The target is mannose-6-phosphate isomerase (cupin superfamily) from Thiohalomonas denitrificans.

Target sequence: MRTYTIMPENGFHVLGKSDRSEAATMVLEAGETTGGADNRHSGSDQWLYVLQGSGEATVGDASVGLTPGMLLLIEAGETHQVSASPDGPLQTLNFYAPPAY

Starting nanobody, numbered sequentially along the chain: EVQLVESGGGLVQPGGSLRLSCVGSGRSLGFYILGWYRQAPGQEPEFLARIDTNDDTEYADSVKGRFTISRDLAKSTVYLQMDYLKPEDTAVYYCNARDVFSDSDAWGQGTQVTVSS

Backbone model:
């Protein structure tokens, strides 16, 4: 059994993984965006849960506003980009199946 | 998209110490695997040290125990502390940032380190 304390620090932090799944935090500063528009995990689904803050996710051609408590599935191979609102940081908990990192 | 600028190079005597700094701008360094490399004249570039987004570190055998990589995200800076310097450490030192979500690298311009008795 392994337990992890969520520490909402700026950047990308892998918490832990097994052969079949991986957990990580992603914290964006106000107005910050995850890389370019062609980000994807060709072999992994990504579950993104919003811990705190607000922002926007673009998956393929669709966009959705992110608010605390939302759970977003980004399926393997889908392009995506996540942005924090200019008003504050966006804190997320992410699961990859299988591990991506 | 991230821009990197090294500093802290110079002339030092054998056995001395230097601390290199690499300041990043444009994007938070918390999304990058950060590293230091060096290249002496007529040689291939040599990996020295790397720090990932979790603060886990890796060192080349040639510098293990003498060099320490660290980062300060609040200052957007990655450091290389170099102790017990030898003439063989003379090179141009480069910092590198690899976006954790892509295969793209950014490189600094380099800073000269010269270890001479």
């Amino acid at each position: 059994m392994r337990t992890y304390t969520i520490m909402p620090e700026n950047g990308f932090h892998v918490l832990g993984k097994s052969d079949r799944s991986e957990a990580a935090t992603m914290v964006l500063e106000a107005g910050e965006t995850t890389g370019g528009a062609d980000n994807r995990h060709s072999g992994s689904d990504q579950w993104l849960y919003v811990l705190q803050g607000s922002g926007e996710a673009t998956v393929g051609d669709a966009s959705v506003g992110l608010t605390p408590g939302m759970l977003l599935l980004i399926e393997a191979g889908e392009t995506h980009q996540v942005s924090a609102s200019p008003d504050g940081p966006l804190q997320t908990l992410n699961f990859y199946a299988p591990p991506a990192y | 998209e991230v821009q990197l600028v090294e500093s802290g190079g110079g002339l030092v005597q054998p056995g001395g110490s230097l601390r290199l700094s690499c300041v990043g701008s444009g994007r938070s360094l918390g999304f990058y695997i950060l590293g230091w490399y060096r290249q002496a004249p007529g040689q291939e570039p040599e990996f020295l040290a790397r720090i990932d987004t979790n603060d886990d570190t890796e060192y080349a055998d040639s510098v293990k125990g003498r060099f320490t990589i660290s980062r300060d995200l609040a200052k957007s800076t990655v450091y290389l502390q170099m102790d017990y310097l030898k003439p063989e450490d003379t090179a141009v030192y480069y910092c590198n940032a690899r976006d954790v979500f892509s295969d793209s690298d950014a490189w600094g311009q380099g800073t000269q380190v010269t270890v001479s008795s």

All structures and binding changes here are computed predictions, not measurements.

Q: Does the nanobody bind better or worse with aspartate in place of Ser28, serine in place of Thr53, aspartate in place of Asn54 and leucine in place of Asp99?

A: Far worse, by prediction, so the starting design remains the current lead. In that design, Ser28 in CDR1 hydrogen-bonds through its backbone to target Glu32, while Thr53 and Asn54 in CDR2 bond to the backbone of target Phe12 and Val14. Asp99 in CDR3 only grazes target Gly35. The variant has no reliable pose, and no single substitution can be blamed.

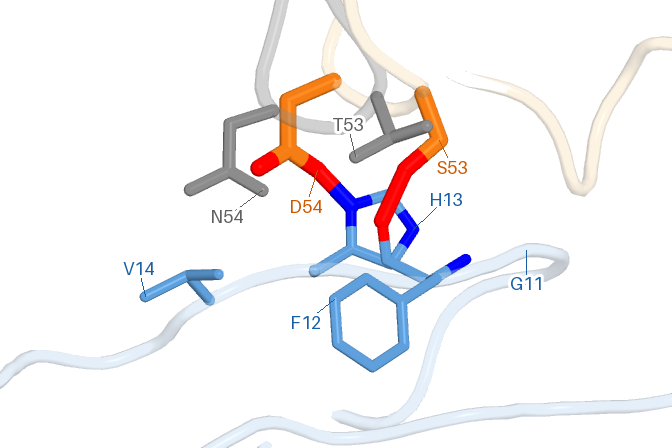
Aspartate in place of Asn54 and serine in place of Thr53 near target Phe12 to Val14, with old side chains gray, new ones orange and target residues blue. Each close-up shows one of several predicted models, with close polar atoms joined by dashes; some don't hold up in repeat predictions, and the text doesn't count them.

Q: Will histidine in place of Ser28, tyrosine in place of Gly30, tryptophan in place of Phe31 and isoleucine in place of Val100 let the binder engage more strongly?

A: Yes, predicted binding is stronger, and this becomes the current lead. His28 bonds to target Glu29 instead of Glu32. Tyr30 trades glycine's backbone bond to target Phe12 for packing against the Asn10–Gly11 loop. Trp31 keeps phenylalanine's contacts, including hydrophobic target Phe12, Met26 and Leu28, and adds a hydrogen bond to Glu32. Ile100, like valine, rests on target Phe12 and Tyr101. Larger side chains probably cover this surface better, though the credit is shared.

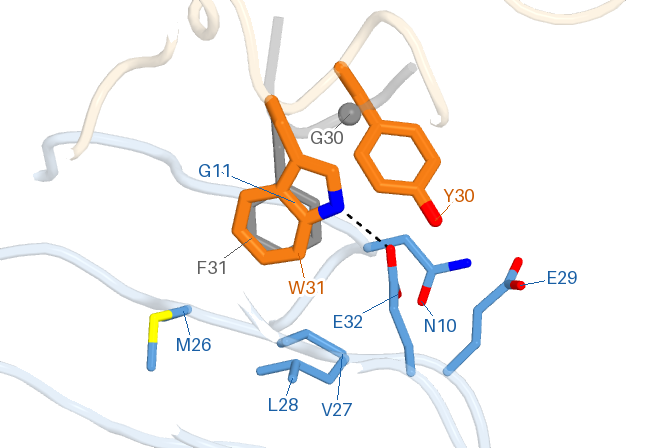
Tryptophan in place of Phe31 and tyrosine in place of Gly30, with target Asn10, Gly11, Met26, Leu28 and Glu32.

Q: Should I prioritize a binder with asparagine in place of Tyr30 and histidine in place of Asn54?

A: No, predicted binding falls sharply. The variant cannot be placed with confidence. It removes the ring lying on target Asn10 and Gly11 and alters the residue that fits against target His13 and Val14, plausibly loosening two neighbouring holds at once.

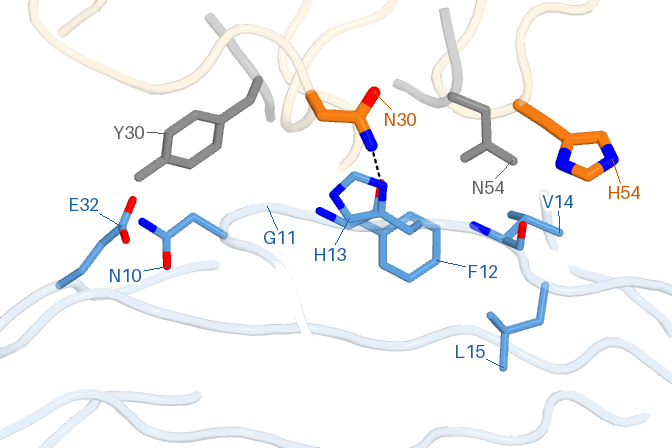
Asparagine in place of Tyr30 and histidine in place of Asn54, along target Asn10 to Leu15.

Q: Is binding favoured by phenylalanine in place of the binder's Arg27, asparagine in place of Tyr30, phenylalanine in place of Ile100 and proline in place of Phe101?

A: It is heavily disfavoured in the prediction, with no dependable pose. The current lead's Phe101 reaches target Phe12, Met26, Thr34, Asn39 and Tyr101. Proline is unlikely to fill that space, although the other substitutions may also hurt.

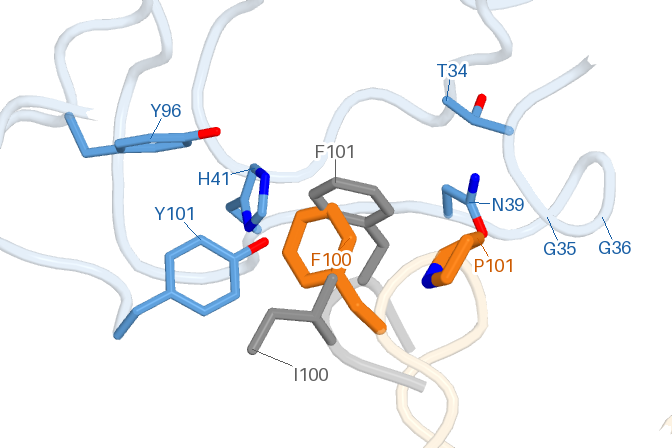
Proline in place of Phe101 and phenylalanine in place of Ile100, overlaid on the earlier pose near target Thr34, Asn39 and Tyr101.

Q: I'm considering a variant with glycine in place of Tyr30 and serine in place of Thr53. Does it bind better or worse?

A: Much worse, as modelled, and its position is uncertain. Glycine has no side chain to lay on target Asn10 and Gly11. Serine keeps a hydroxyl that could bond to target Phe12, but lacks the methyl group that may help threonine hold its orientation.

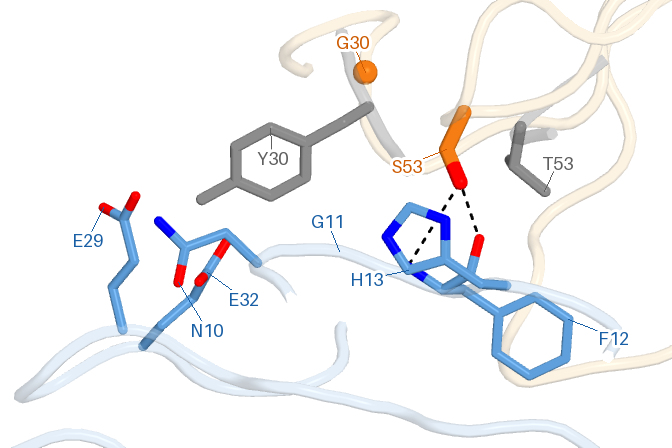
Glycine in place of Tyr30 and serine in place of Thr53, beside target Asn10 to His13.

Q: Will tryptophan in place of Tyr30 and valine in place of Thr53 strengthen the binder's grip?

A: No, the predicted grip is weaker. Trp30 still covers target Asn10 and Gly11, but Val53 only rests against target Phe12, where threonine made a hydrogen bond. Binder Phe101 gains a backbone bond to target Arg40 while leaving target Tyr101, and Asn54 loses its packing against target His13. The missing hydroxyl is a plausible cause, though it is not tested alone.

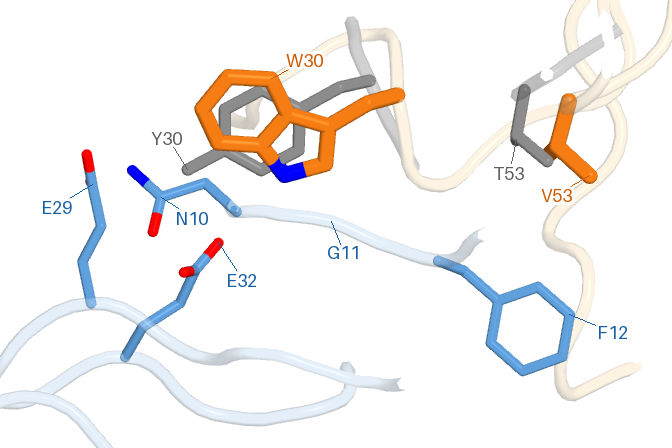
Tryptophan in place of Tyr30 and valine in place of Thr53, with target Asn10, Gly11 and Phe12.

Q: Does a binder with methionine in place of Tyr30, lysine in place of Thr53, histidine in place of Asn54 and proline in place of Ile100 deserve priority?

A: No, computed binding drops steeply. All three binding loops change where they meet the target's Asn10 to Val14 stretch, and no trustworthy complex emerges. Lysine and histidine may be too large to reproduce CDR2's close hydrogen bonds to the target backbone.

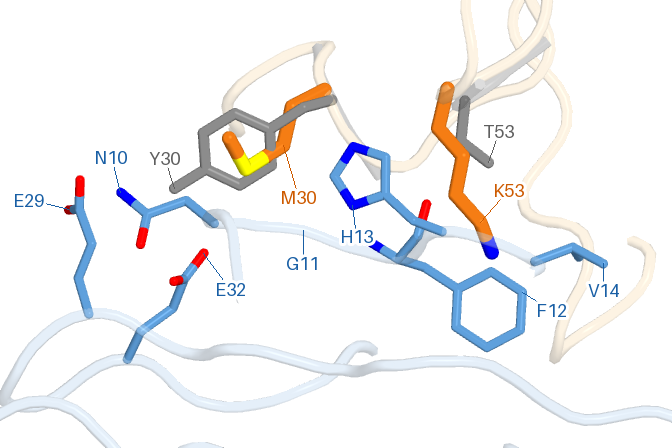
Methionine in place of Tyr30 and lysine in place of Thr53, overlaid on the earlier pose along target Asn10 to Val14.

Q: Do proline in place of the binder's Thr53, threonine in place of Asp99, tryptophan in place of Ile100 and tyrosine in place of Phe101 favour or disfavour binding?

A: They strongly disfavour predicted binding, leaving the new contacts unknown. Proline cannot donate a hydrogen bond to target Phe12 as threonine does. The bulkier CDR3 residues may also crowd the patch around target Phe12 and Tyr101.

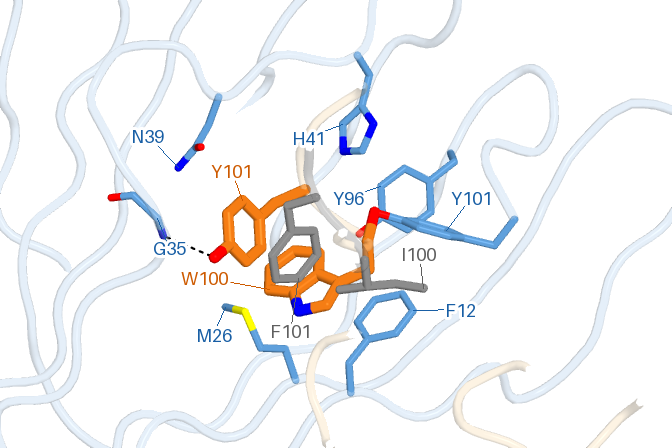
Tyrosine in place of Phe101 and tryptophan in place of Ile100, with target Phe12, Met26 and Tyr101.

Q: If I order a variant with tryptophan in place of Tyr30, glutamate in place of Asp99, proline in place of Ile100 and tryptophan in place of Phe101, should I expect better or worse binding?

A: Expect far worse. No convincing pose is found. Ile100 and Phe101 normally share target Phe12 and Tyr101, and a rigid proline beside a larger ring could upset that fit.

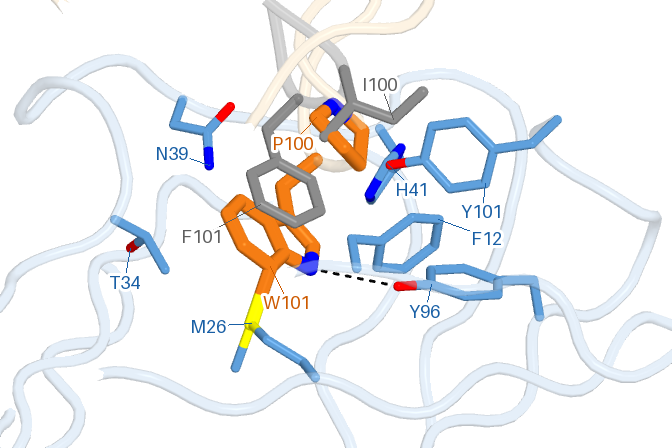
Tryptophan in place of Phe101 and proline in place of Ile100, with target Phe12, Met26, Thr34 and Tyr101.

Q: Will the binder engage more strongly with serine in place of His28, glycine in place of Tyr30, phenylalanine in place of Trp31 and proline in place of Ile100?

A: No, far less strongly by prediction, and its placement is unresolved. This is the starting sequence except for proline at 100. Since the starting design forms a modelled interface with valine against target Phe12 and Tyr101, proline seems poorly suited there, perhaps because it constrains the loop.

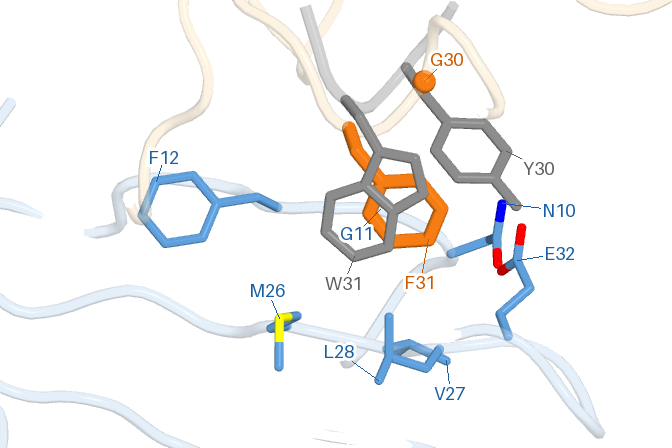
Phenylalanine in place of Trp31 and glycine in place of Tyr30, with target Gly11, Phe12, Met26 and Glu32.

Q: Should I prioritize a variant with tyrosine in place of Arg27 and histidine in place of Tyr30?

A: No, modelled binding falls a long way. Arg27 only skims target Thr33 to Gly35, and Tyr27 finds no lasting partner. The smaller His30 keeps target Gly11 but loses Asn10. Elsewhere, His28 lets go of target Glu29 and Phe101 leaves target Phe12. New contacts with target Arg40, His41 and Tyr101 suggest a shifted binder, and apparently do not compensate.

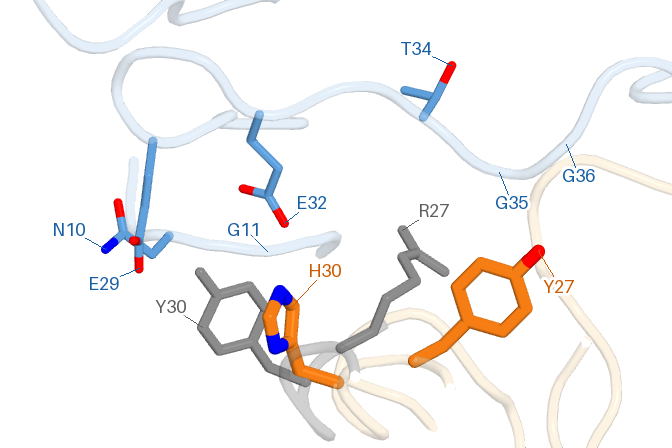
Histidine in place of Tyr30 and tyrosine in place of Arg27, with target Asn10, Gly11, Thr34 and Gly35.

Q: Do tyrosine in place of the binder's Asp99 and aspartate in place of Ser104 favour or disfavour binding?

A: They favour predicted binding, and both join the current lead. Where Asp99 hardly reached target Gly35, Tyr99 lies against it and hydrogen-bonds to its backbone, which glycine leaves accessible. Tyr30 also gains a bond to target Glu29. Position 104 makes no consistent contact before or after, so tyrosine is the likelier contributor, though the two are not separated.

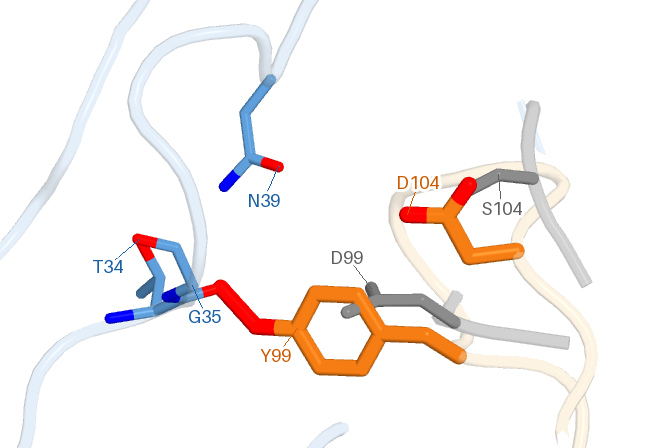
Tyrosine in place of Asp99 and aspartate in place of Ser104, with target Thr34, Gly35 and Asn39.

Q: I'm weighing a variant with glutamine in place of Arg27, phenylalanine in place of Tyr30, valine in place of Thr53 and histidine in place of Tyr99. Is binding better or worse?

A: Predicted binding is far worse, with no reliable arrangement. Three hydroxyl groups disappear from residues that hydrogen-bond to target Glu29, Phe12 and Gly35. Phenylalanine and valine nearly preserve the old shapes, which hints that polar groups matter too.

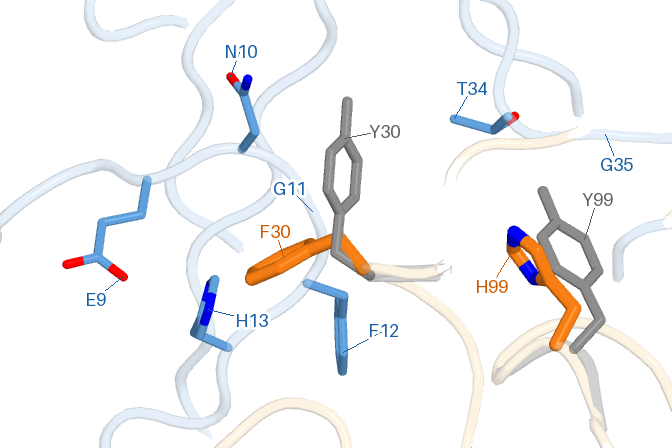
Phenylalanine in place of Tyr30 and histidine in place of Tyr99, overlaid on the earlier pose near target Asn10, Gly11 and Gly35.

Q: Will serine in place of Arg27, glutamate in place of Arg98, threonine in place of Asp103 and glutamate in place of Asp105 let the binder engage more strongly?

A: Yes, computed binding improves, and all four pass into the current lead. Ser27 gives up arginine's faint touch on target Thr33 to Gly35, and the other positions have no persistent target contact either way. The contacts do not explain this gain, though loop shape or overall charge might.

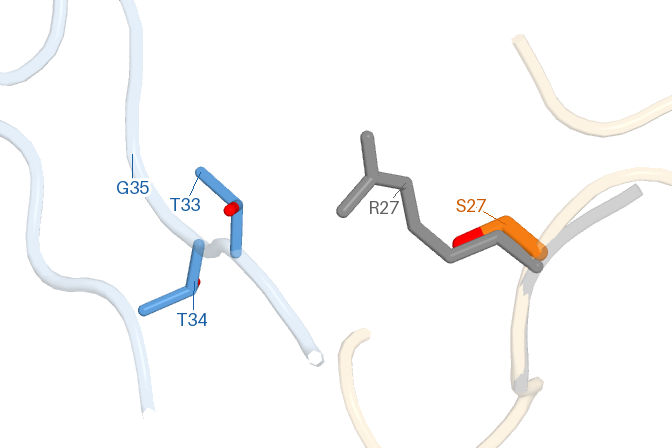
Serine in place of Arg27, with target Thr33, Thr34 and Gly35.

Q: In this background, should I prioritize a binder with serine in place of His28, glycine in place of Tyr30, phenylalanine in place of Trp31 and valine in place of Ile100?

A: No, predicted binding falls. Phe31 and Val100 keep the same packing partners, and Gly30 recovers its backbone bond to target Phe12. However, position 28 loses its bond to target Glu29, positions 30 and 31 lose the bonds both now make to target Glu32, and no ring at 30 covers Asn10. These CDR1 contacts probably account for much of the difference.

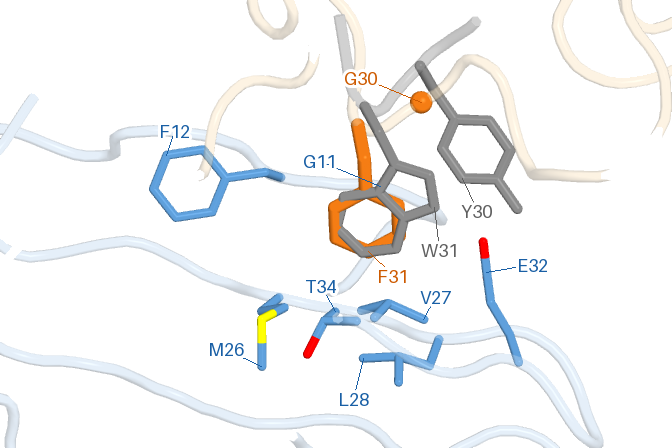
Phenylalanine in place of Trp31 and glycine in place of Tyr30, with target Phe12, Met26, Leu28, Glu32 and Thr34.

Q: Is binding favoured by aspartate in place of the binder's Trp31, arginine in place of Asn54, asparagine in place of Tyr99 and histidine in place of Phe101?

A: Modelled binding is greatly disfavoured, and no credible pose remains. Trp31 and Phe101 both cover target Phe12 and Met26, a greasy surface likely to suit charged or polar replacements poorly. The bonds from Asn54 and Tyr99 to target Val14 and Gly35 are also at risk.

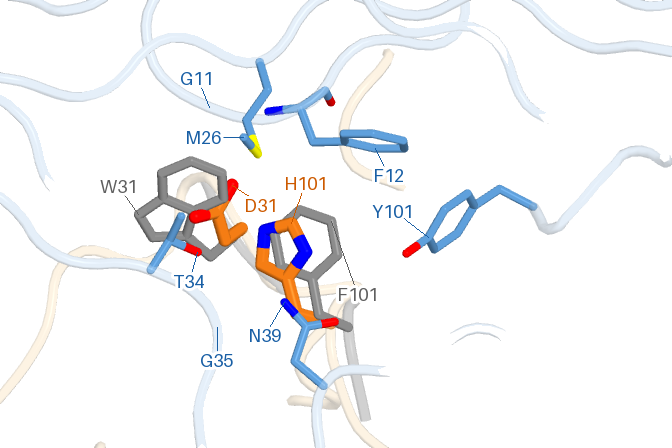
Aspartate in place of Trp31 and histidine in place of Phe101, overlaid on the earlier pose near target Phe12, Met26 and Tyr101.

The best design carries Ser27, His28, Tyr30, Trp31, Glu98, Tyr99, Ile100, Thr103, Asp104 and Glu105. It is predicted to bind far better than the start, with a confidently modelled interface.

Final sequence: EVQLVESGGGLVQPGGSLRLSCVGSGSHLYWYILGWYRQAPGQEPEFLARIDTNDDTEYADSVKGRFTISRDLAKSTVYLQMDYLKPEDTAVYYCNAEYIFSTDEAWGQGTQVTVSS

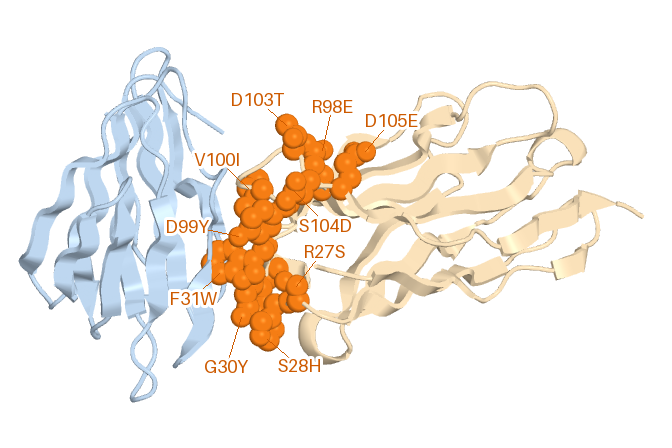
The final complex, with the target pale blue, the binder pale orange and side chains that differ from the start as orange spheres.

Against this target, the predictions favour a hydrophobic centre ringed by hydrogen bonds. Binder Trp31 and Phe101 put aromatic rings over target Phe12 and Met26, while branched Ile100 meets target Phe12 and Tyr101. Around them, His28 and Tyr30 offer polar rings to target Glu29 and Glu32, with Trp31 also bonding to Glu32 and Tyr30 covering the Asn10–Gly11 loop. Compact, polar Thr53 and Asn54 bond along the target strand from Phe12 to Val14, and Tyr99 reaches the backbone of target Gly35.

The predictions disfavour variants that put proline at binder positions 100 or 101, make the aromatic centre polar, or replace Tyr30, Thr53 or Asn54. Binder Asp104 sits near the like-charged target Asp38, so it should not be assumed helpful. Because the substitutions come in groups, these preferences are firmer for the combinations than for any single residue.